Mutating an antibody Fv against NapD

The target is the periplasmic nitrate reductase chaperone NapD from Flavobacteriaceae: MPIKSYLVHPSEGKKDQLAQKLSNMEHCEVLPAENEEVLILVTETNSKQEEEILKENLEQISDIKLMAMVSGFDTPKNT

The starting Fv, with each chain numbered sequentially: VH: QVQLVQSGAEVKKPGASVKVSCKASGYTDSLYSISWVRQAPGQGIEWMGWIFDVGSFVNYAQKVQGRVTMTTDRSTSTAYMDLRSLRSDDTAVYYCAREIDDEDDDDDDDHYELVWGQGTTVTVSS VL: DVVMTQSPLSLPVTLGQPASISCRSSQSSLRSRRRSYANWFQQRPGQSPRRLIYKTSNRDSGVPDRFSGSGSGTDFTLKISRVEAEDVGFYYCMQFVHFRETFGGGTKVEIK

Co-folded model of the target and the binder:
Amino acid sequence: MPIKSYLVHPSEGKKDQLAQKLSNMEHCEVLPAENEEVLILVTETNSKQEEEILKENLEQISDIKLMAMVSGFDTPKNT
Amino acid sequence: QVQLVQSGAEVKKPGASVKVSCKASGYTDSLYSISWVRQAPGQGIEWMGWIFDVGSFVNYAQKVQGRVTMTTDRSTSTAYMDLRSLRSDDTAVYYCAREIDDEDDDDDDDHYELVWGQGTTVTVSS
Amino acid sequence: DVVMTQSPLSLPVTLGQPASISCRSSQSSLRSRRRSYANWFQQRPGQSPRRLIYKTSNRDSGVPDRFSGSGSGTDFTLKISRVEAEDVGFYYCMQFVHFRETFGGGTKVEIK
Repeated sequence: MPIKSYLVHPSEGKKDQLAQKLSNMEHCEVLPAENEEVLILVTETNSKQEEEILKENLEQISDIKLMAMVSGFDTPKNT
Repeated sequence: QVQLVQSGAEVKKPGASVKVSCKASGYTDSLYSISWVRQAPGQGIEWMGWIFDVGSFVNYAQKVQGRVTMTTDRSTSTAYMDLRSLRSDDTAVYYCAREIDDEDDDDDDDHYELVWGQGTTVTVSS
Repeated sequence: DVVMTQSPLSLPVTLGQPASISCRSSQSSLRSRRRSYANWFQQRPGQSPRRLIYKTSNRDSGVPDRFSGSGSGTDFTLKISRVEAEDVGFYYCMQFVHFRETFGGGTKVEIK
């Protein structure tokens, strides 16, 4: 099962809206930073195909300025 | 091989603060989290919080929220846990832990390891 | 808000015999976003904790294959197929939910 962790930079002024949107998406868990304009996003899908669909959906979100894969948060590397 | 070396034992009075350090030696990647736990004498493991290495991104256990600050210094590969307003029930061994990935493993299984510091004993007594 | 309940609290075992430790989560992974997993830790007397199992059934590097984990939903089990003298100590389950680590209360394994 693919599990990935991301550091997400929201578009200017969109942190709270983005956090709420991502937290409502299937396969997503979100932790916003308290005093910075960043979030942690953890995704878990049942297959590579579901992961690609999720990536496509994430790419359509205009509230996301930048997304970078990270390790940690109970996610093994290269899963 | 990555090792985590923690600062030495501390004896403190109630109301004081303690700052425990956790220095990584060996090769480290730049984007990782460090978890802090503690264990009071004769008790189980209690999570304190974690910090992600890109600065002030933290998550603290509810029991210590407001009394704890976790920080990192990337230039020295050192993490810190600062616990304030100490009480006798803060007497414990404090541990840091970090995930590592065995890059040189070309087996059909991924290898994944959690590395621990040696522990720092903090004693709070009057 | 998650509680991990371990059973038994004390487990006297005979060398060479199997041992089994149970852990129950008060909640599964939240809102169907992620599968529920458990991690298992060993702490020998006077030592730092050591992770044995991550993601319910995967052994950490260097962990002997006599240790195995299983479970799903809210119920998880750590098994030792043949207990050895160095297996004495405390065992903890842990779950990572809502970006928080919640440990069980521990199970003491000792040779009878």

All structures and mutation effects described here are computational predictions, not measurements.

1. The first variant changes heavy phenylalanines 52 and 57 to isoleucine, light valine 97 to histidine and light histidine 98 to glycine. It is a far better predicted binder and becomes the parent sequence. Heavy Ile52 keeps target Val70 and Phe73 and adds Ile40, while heavy Ile57 covers a smaller patch, target Leu7, Val38 and Ile40. Heavy Leu31 and Ser33 gain backbone hydrogen bonds with target Ser71, perhaps because smaller side chains allow a closer approach. The new light residues make little contact, but no mutation can be credited alone.

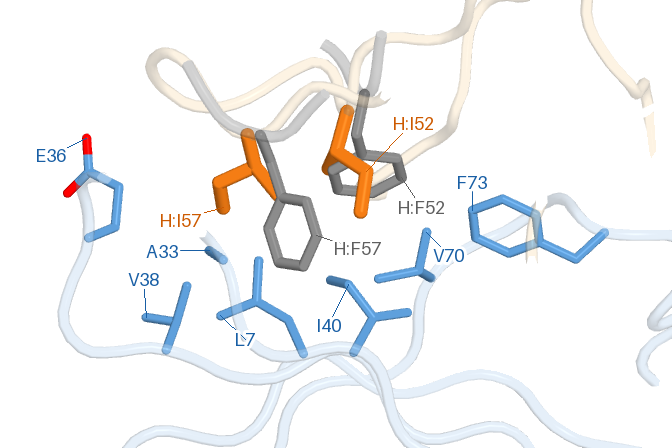
Heavy phenylalanines 52 and 57 to isoleucine near target Leu7, Ile40 and Phe73, with old side chains gray, new ones orange and target residues blue. These views use one predicted model apiece and draw its polar contacts as dashes; the discussion ignores those that don't recur across predictions.

2. Heavy glutamate 99 to alanine, with heavy glutamate 103 to aspartate, is predicted to be strongly deleterious. No reliable binding arrangement emerges. In the parent sequence, heavy Glu103 only grazes target Asn78, whereas heavy Glu99 hydrogen bonds to the backbone of target Gly72 and Asp74, which alanine's methyl group cannot do.

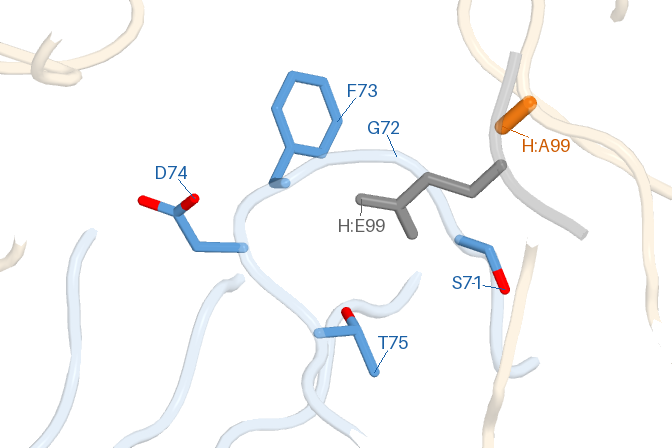
Heavy glutamate 99 to alanine, beside target Gly72 and Asp74.

3. This variant combines heavy leucine 31 to isoleucine, heavy glutamate 99 to aspartate, light arginine 33 to lysine and light arginine 35 to serine. It underperforms in silico. The Fv shifts, with light Lys33 reaching target Glu44 and Asn46 and light Ser35 losing target Met1. Heavy Asp99 keeps the charge but loses the hydrogen bonds, suggesting that length matters.

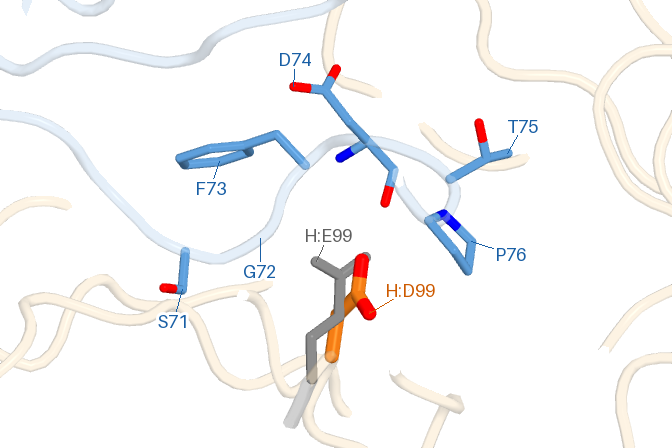
Heavy glutamate 99 to aspartate, along target Ser71 through Pro76.

4. Mutating heavy leucine 31 to lysine and light arginine 34 to glutamine is predicted to destabilize the complex greatly. The resulting structure is uncertain, but lysine would bring charge against nonpolar target Val70, and neutral glutamine cannot keep the salt bridge to target Glu29.

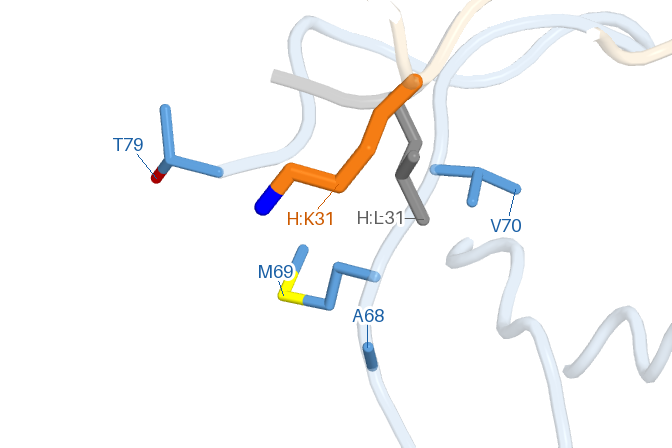
Heavy leucine 31 to lysine, near target Met69 and Val70.

5. Heavy glutamate 103 to arginine and light arginine 34 to tyrosine give a much poorer predicted binder. It cannot be placed confidently. Removing the positive partner of target Glu29 is again a plausible cause, although the heavy chain charge reversal may contribute.

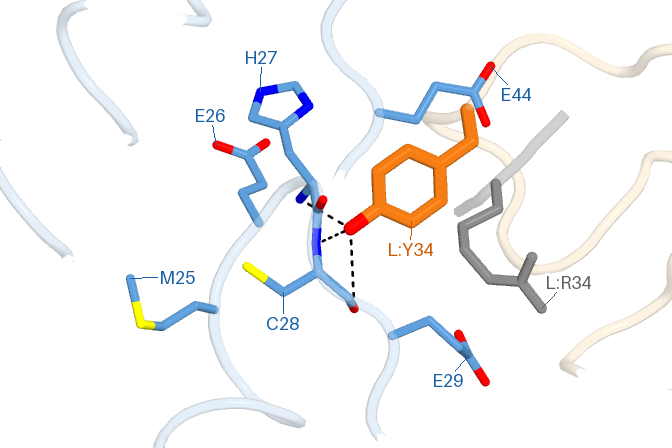
Light arginine 34 to tyrosine, near target Glu26, Glu29 and Glu44.

6. The heavy chain takes tyrosine 32 to histidine, aspartate 101 to tyrosine, glutamate 103 to aspartate and tyrosine 112 to phenylalanine. The set is predicted to be deleterious. Heavy Tyr101 lets go of target Pro76 and Lys77, and heavy Phe112, lacking a hydroxyl, loses the hydrogen bond to the target Thr75 backbone. This target loop appears to need polar partners.

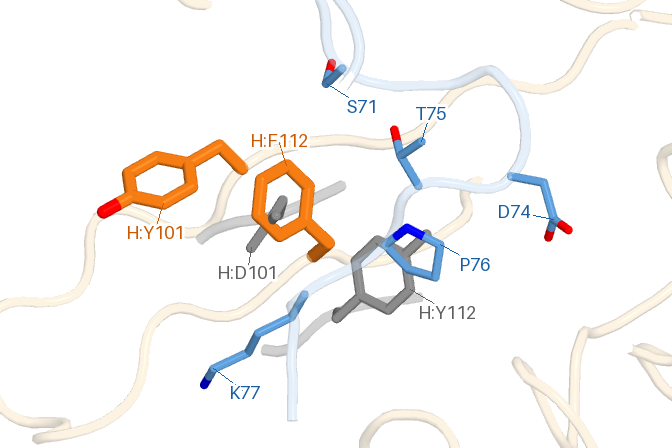
Heavy tyrosine 112 to phenylalanine and aspartate 101 to tyrosine, near target Thr75 through Lys77.

7. Heavy leucine 31 to isoleucine is paired with heavy serine 33 to glutamate. The pair is predicted to be beneficial, and this variant becomes the parent sequence. Both positions keep their backbone bonds to target Ser71 and their respective contacts with Val70 and Phe73, so local contacts do not explain the gain. Elsewhere, some contacts lapse while heavy Ile57 reaches target Ala33 and light Phe99 reaches target Phe73, possibly reflecting a better overall fit.

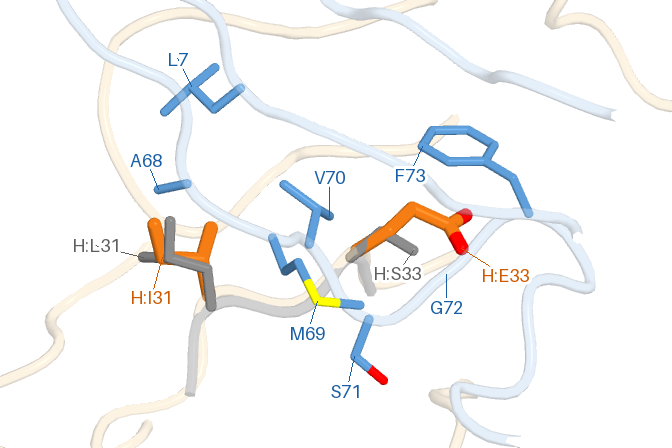
Heavy leucine 31 to isoleucine and serine 33 to glutamate, near target Val70, Ser71 and Phe73.

8. With heavy aspartate 101 to methionine, heavy aspartate 110 to glycine, light glycine 98 to arginine and light phenylalanine 99 to isoleucine, the Fv underperforms badly in silico. Its placement is unresolved. The aspartates' hydrogen bonds to target Lys77 and Asn78 would disappear, and isoleucine may not span the ring's broad patch around target Leu31, Ile40, Val42 and Phe73.

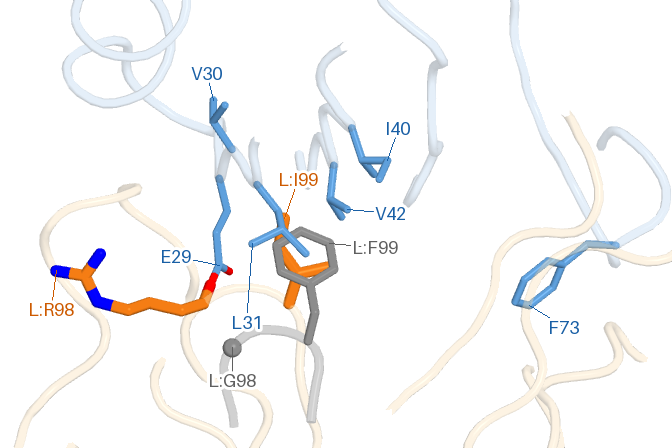
Light phenylalanine 99 to isoleucine and glycine 98 to arginine, near target Glu29, Leu31 and Val42.

9. Next come heavy isoleucine 57 to lysine, heavy glutamate 99 to phenylalanine, light tyrosine 54 to serine and light lysine 55 to glycine. They are predicted to destabilize the complex severely, leaving no dependable model. Likely costs include a charge against target Leu7 and Ile40, the loss of heavy Glu99's hydrogen bonds, and the loss of light Lys55's salt bridge to target Glu44.

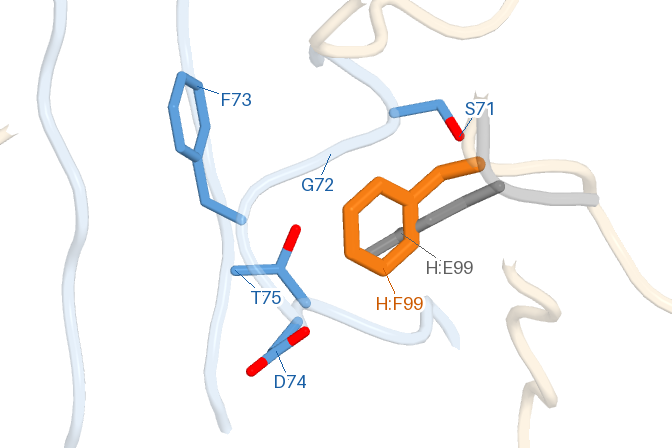
Heavy glutamate 99 to phenylalanine, overlaid on the parent structure near target Gly72 and Asp74.

10. Heavy serine 30 to glycine plus light arginine 35 to serine yields a far poorer predicted binder. Heavy Ser30 has little contact to lose, but light Arg35 lies against target Met1 and hydrogen bonds to Asn46, whereas serine merely brushes target Glu29. Light Arg33 takes over the Asn46 bond, apparently without compensating. Glycine's flexibility may also hurt.

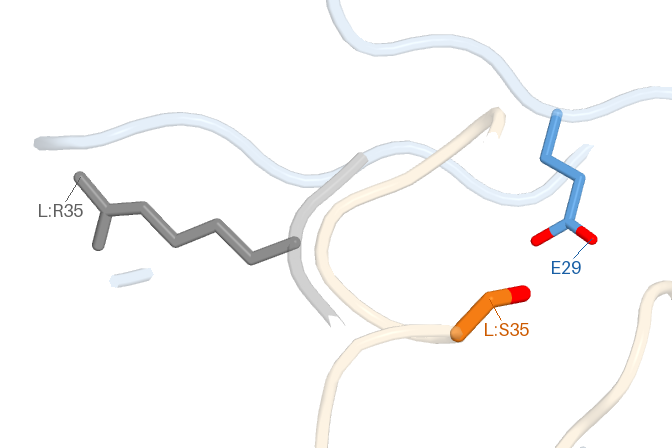
Light arginine 35 to serine near target Glu29, with the parent Fv overlaid on the variant structure.

11. Changing heavy serine 56 to glycine and heavy glutamate 99 to alanine is predicted to be highly deleterious. Heavy position 56 has no stable contact either way. Heavy Ala99 touches target Ser71 but forfeits the bonds to the Gly72 and Asp74 backbone, which seem to outweigh any repulsion between glutamate and target Asp74.

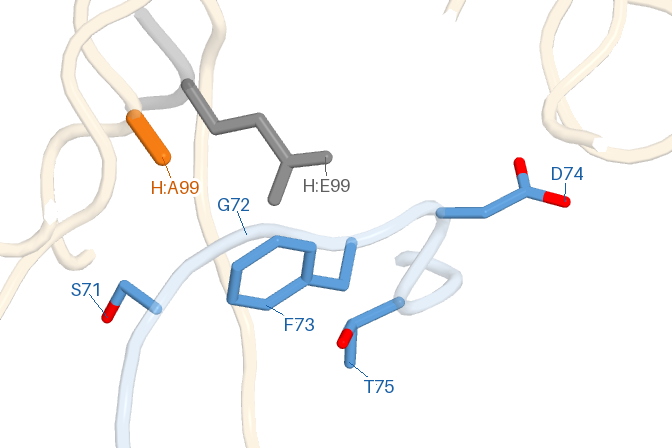
Heavy glutamate 99 to alanine, along target Ser71 through Thr75.

12. A variant with heavy glutamate 33 to leucine and light arginine 33 to tyrosine underperforms by a wide margin in silico. Light Tyr33 adds contacts with target His27 and Cys28, but heavy Leu33 loses the backbone bond to target Ser71, and heavy Glu99 loses its bond to target Asp74. The new contacts seem not to repay those losses.

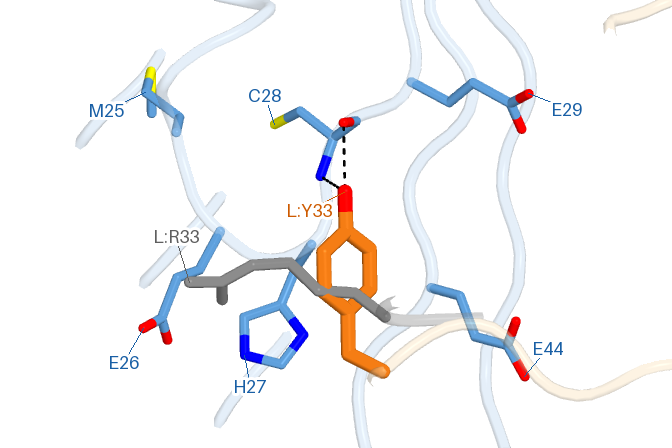
Light arginine 33 to tyrosine near target Glu26 through Cys28, with the parent Fv overlaid on the variant structure.

13. Heavy tryptophan 50 to glutamine and heavy aspartate 110 to asparagine are predicted to destabilize the complex sharply. No trustworthy structure results. Smaller, polar glutamine is probably a poor substitute for the indole against target Leu31 and Phe73, though heavy Asp110's bond to target Asn78 may also suffer.

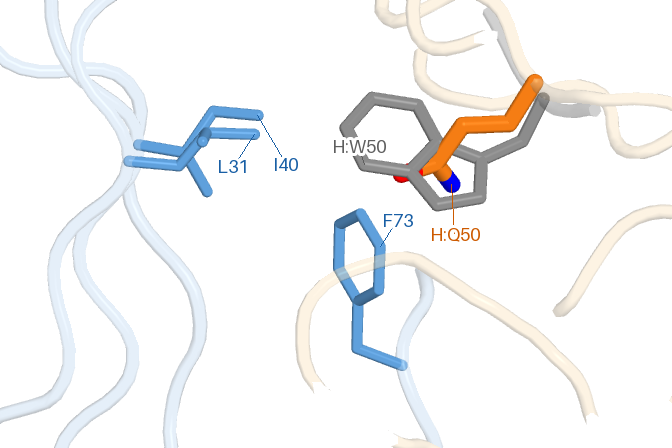
Heavy tryptophan 50 to glutamine, overlaid on the parent structure near target Leu31, Ile40 and Phe73.

14. Together, heavy serine 30 to glycine, heavy glutamate 103 to asparagine, heavy tyrosine 112 to phenylalanine and light phenylalanine 99 to tyrosine make a much poorer predicted binder. The geometry is unclear, but the aromatic mutations remove a hydroxyl that bonds to target Thr75 and add one at the largely nonpolar patch around target Ile40. Either could be costly.

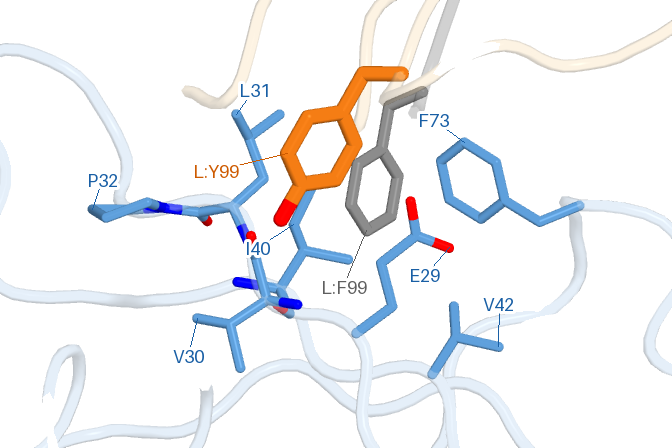
Light phenylalanine 99 to tyrosine, overlaid on the parent structure near target Leu31, Ile40 and Val42.

15. Heavy isoleucine 31 to valine, heavy serine 56 to leucine and heavy aspartate 101 to asparagine accompany light lysine 55 to tyrosine. This variant underperforms in silico. Heavy Val31 keeps its contacts, heavy Leu56 gains target Glu36 and Val38, and light Tyr55 gains target Asp74 and Pro76. The lost salt bridge to target Glu44 and the lost bonds from heavy positions 99 and 101 to the target backbone probably matter more.

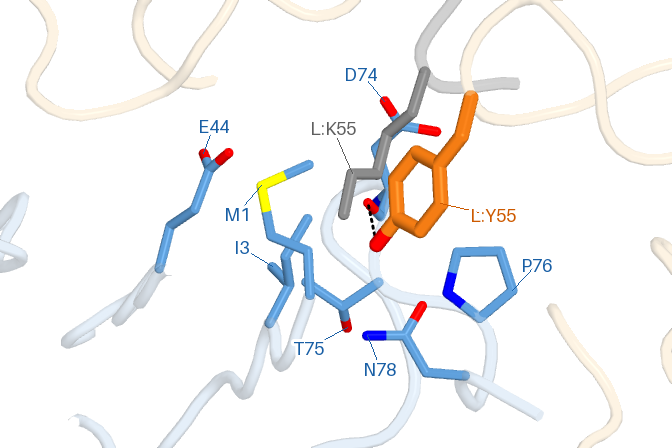
Light lysine 55 to tyrosine, near target Ile3, Glu44, Asp74 and Pro76.

16. The combination of heavy isoleucine 31 to tryptophan, heavy isoleucine 57 to methionine, light tyrosine 54 to valine and light lysine 55 to tyrosine is predicted to be strongly deleterious. Without a reliable model, the causes are tentative: tryptophan may crowd target Val70, valine may fall short of target Asp74 and Pro76, and tyrosine offers target Glu44 no charge.

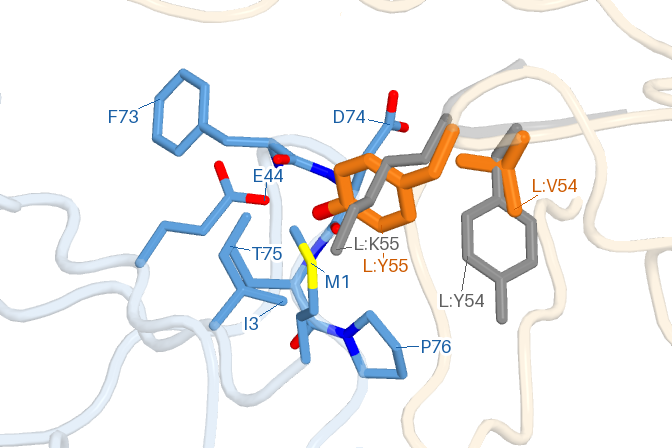
Light lysine 55 to tyrosine and tyrosine 54 to valine, overlaid on the parent structure near target Glu44 and Pro76.

17. Heavy glutamate 99 to arginine, heavy glutamate 103 to tryptophan, light arginine 34 to valine and light lysine 55 to serine produce a far poorer predicted binder. Its orientation is uncertain. Arginine could in principle pair with target Asp74, but it cannot accept hydrogen bonds as glutamate does, and the light mutations remove the salt bridges to target Glu29 and Glu44.

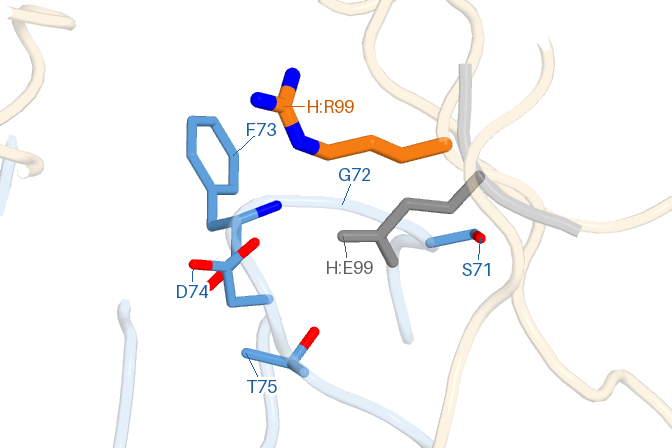
Heavy glutamate 99 to arginine, overlaid on the parent structure near target Gly72 and Asp74.

The best design is variant 7, which retains the mutations of variant 1. It has a confidently modelled interface and is a far better predicted binder than the starting Fv: VH: QVQLVQSGAEVKKPGASVKVSCKASGYTDSIYEISWVRQAPGQGIEWMGWIIDVGSIVNYAQKVQGRVTMTTDRSTSTAYMDLRSLRSDDTAVYYCAREIDDEDDDDDDDHYELVWGQGTTVTVSS VL: DVVMTQSPLSLPVTLGQPASISCRSSQSSLRSRRRSYANWFQQRPGQSPRRLIYKTSNRDSGVPDRFSGSGSGTDFTLKISRVEAEDVGFYYCMQFHGFRETFGGGTKVEIK

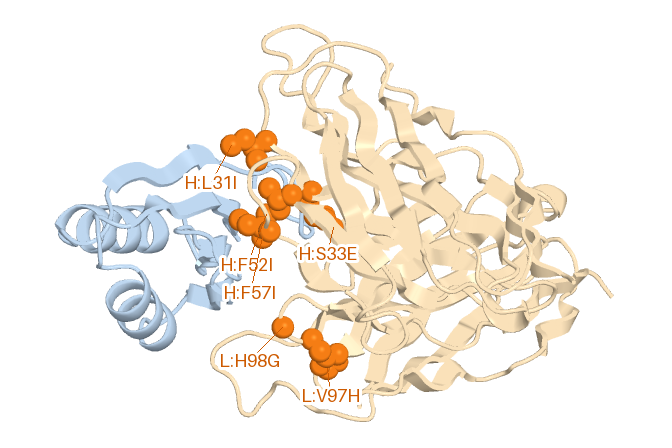
The final complex, with NapD pale blue, the Fv pale orange and side chains that differ from the start as orange spheres.

The predictions favor hydrophobic cover for target Leu7, Leu31, Ile40, Val70 and Phe73, using isoleucine at heavy 31, 52 and 57 and aromatic rings at heavy Trp50 and light Phe99. Along the target loop from Ser71 to Asn78, they favor backbone pairing through heavy Ile31 and Glu33, and hydrogen bonds from heavy Glu99, Asp101, Asp110 and Tyr112. On the light chain they favor positive side chains, with Arg34 facing target Glu29, Lys55 facing target Glu44 and Arg35 reaching target Asn46.

Since every variant carries several mutations, these individual preferences are inferences. The predictions argue against putting polar or charged groups on the hydrophobic patches, replacing heavy Glu99 even with aspartate, and trading salt bridges or bonds to the target loop's backbone for extra packing elsewhere.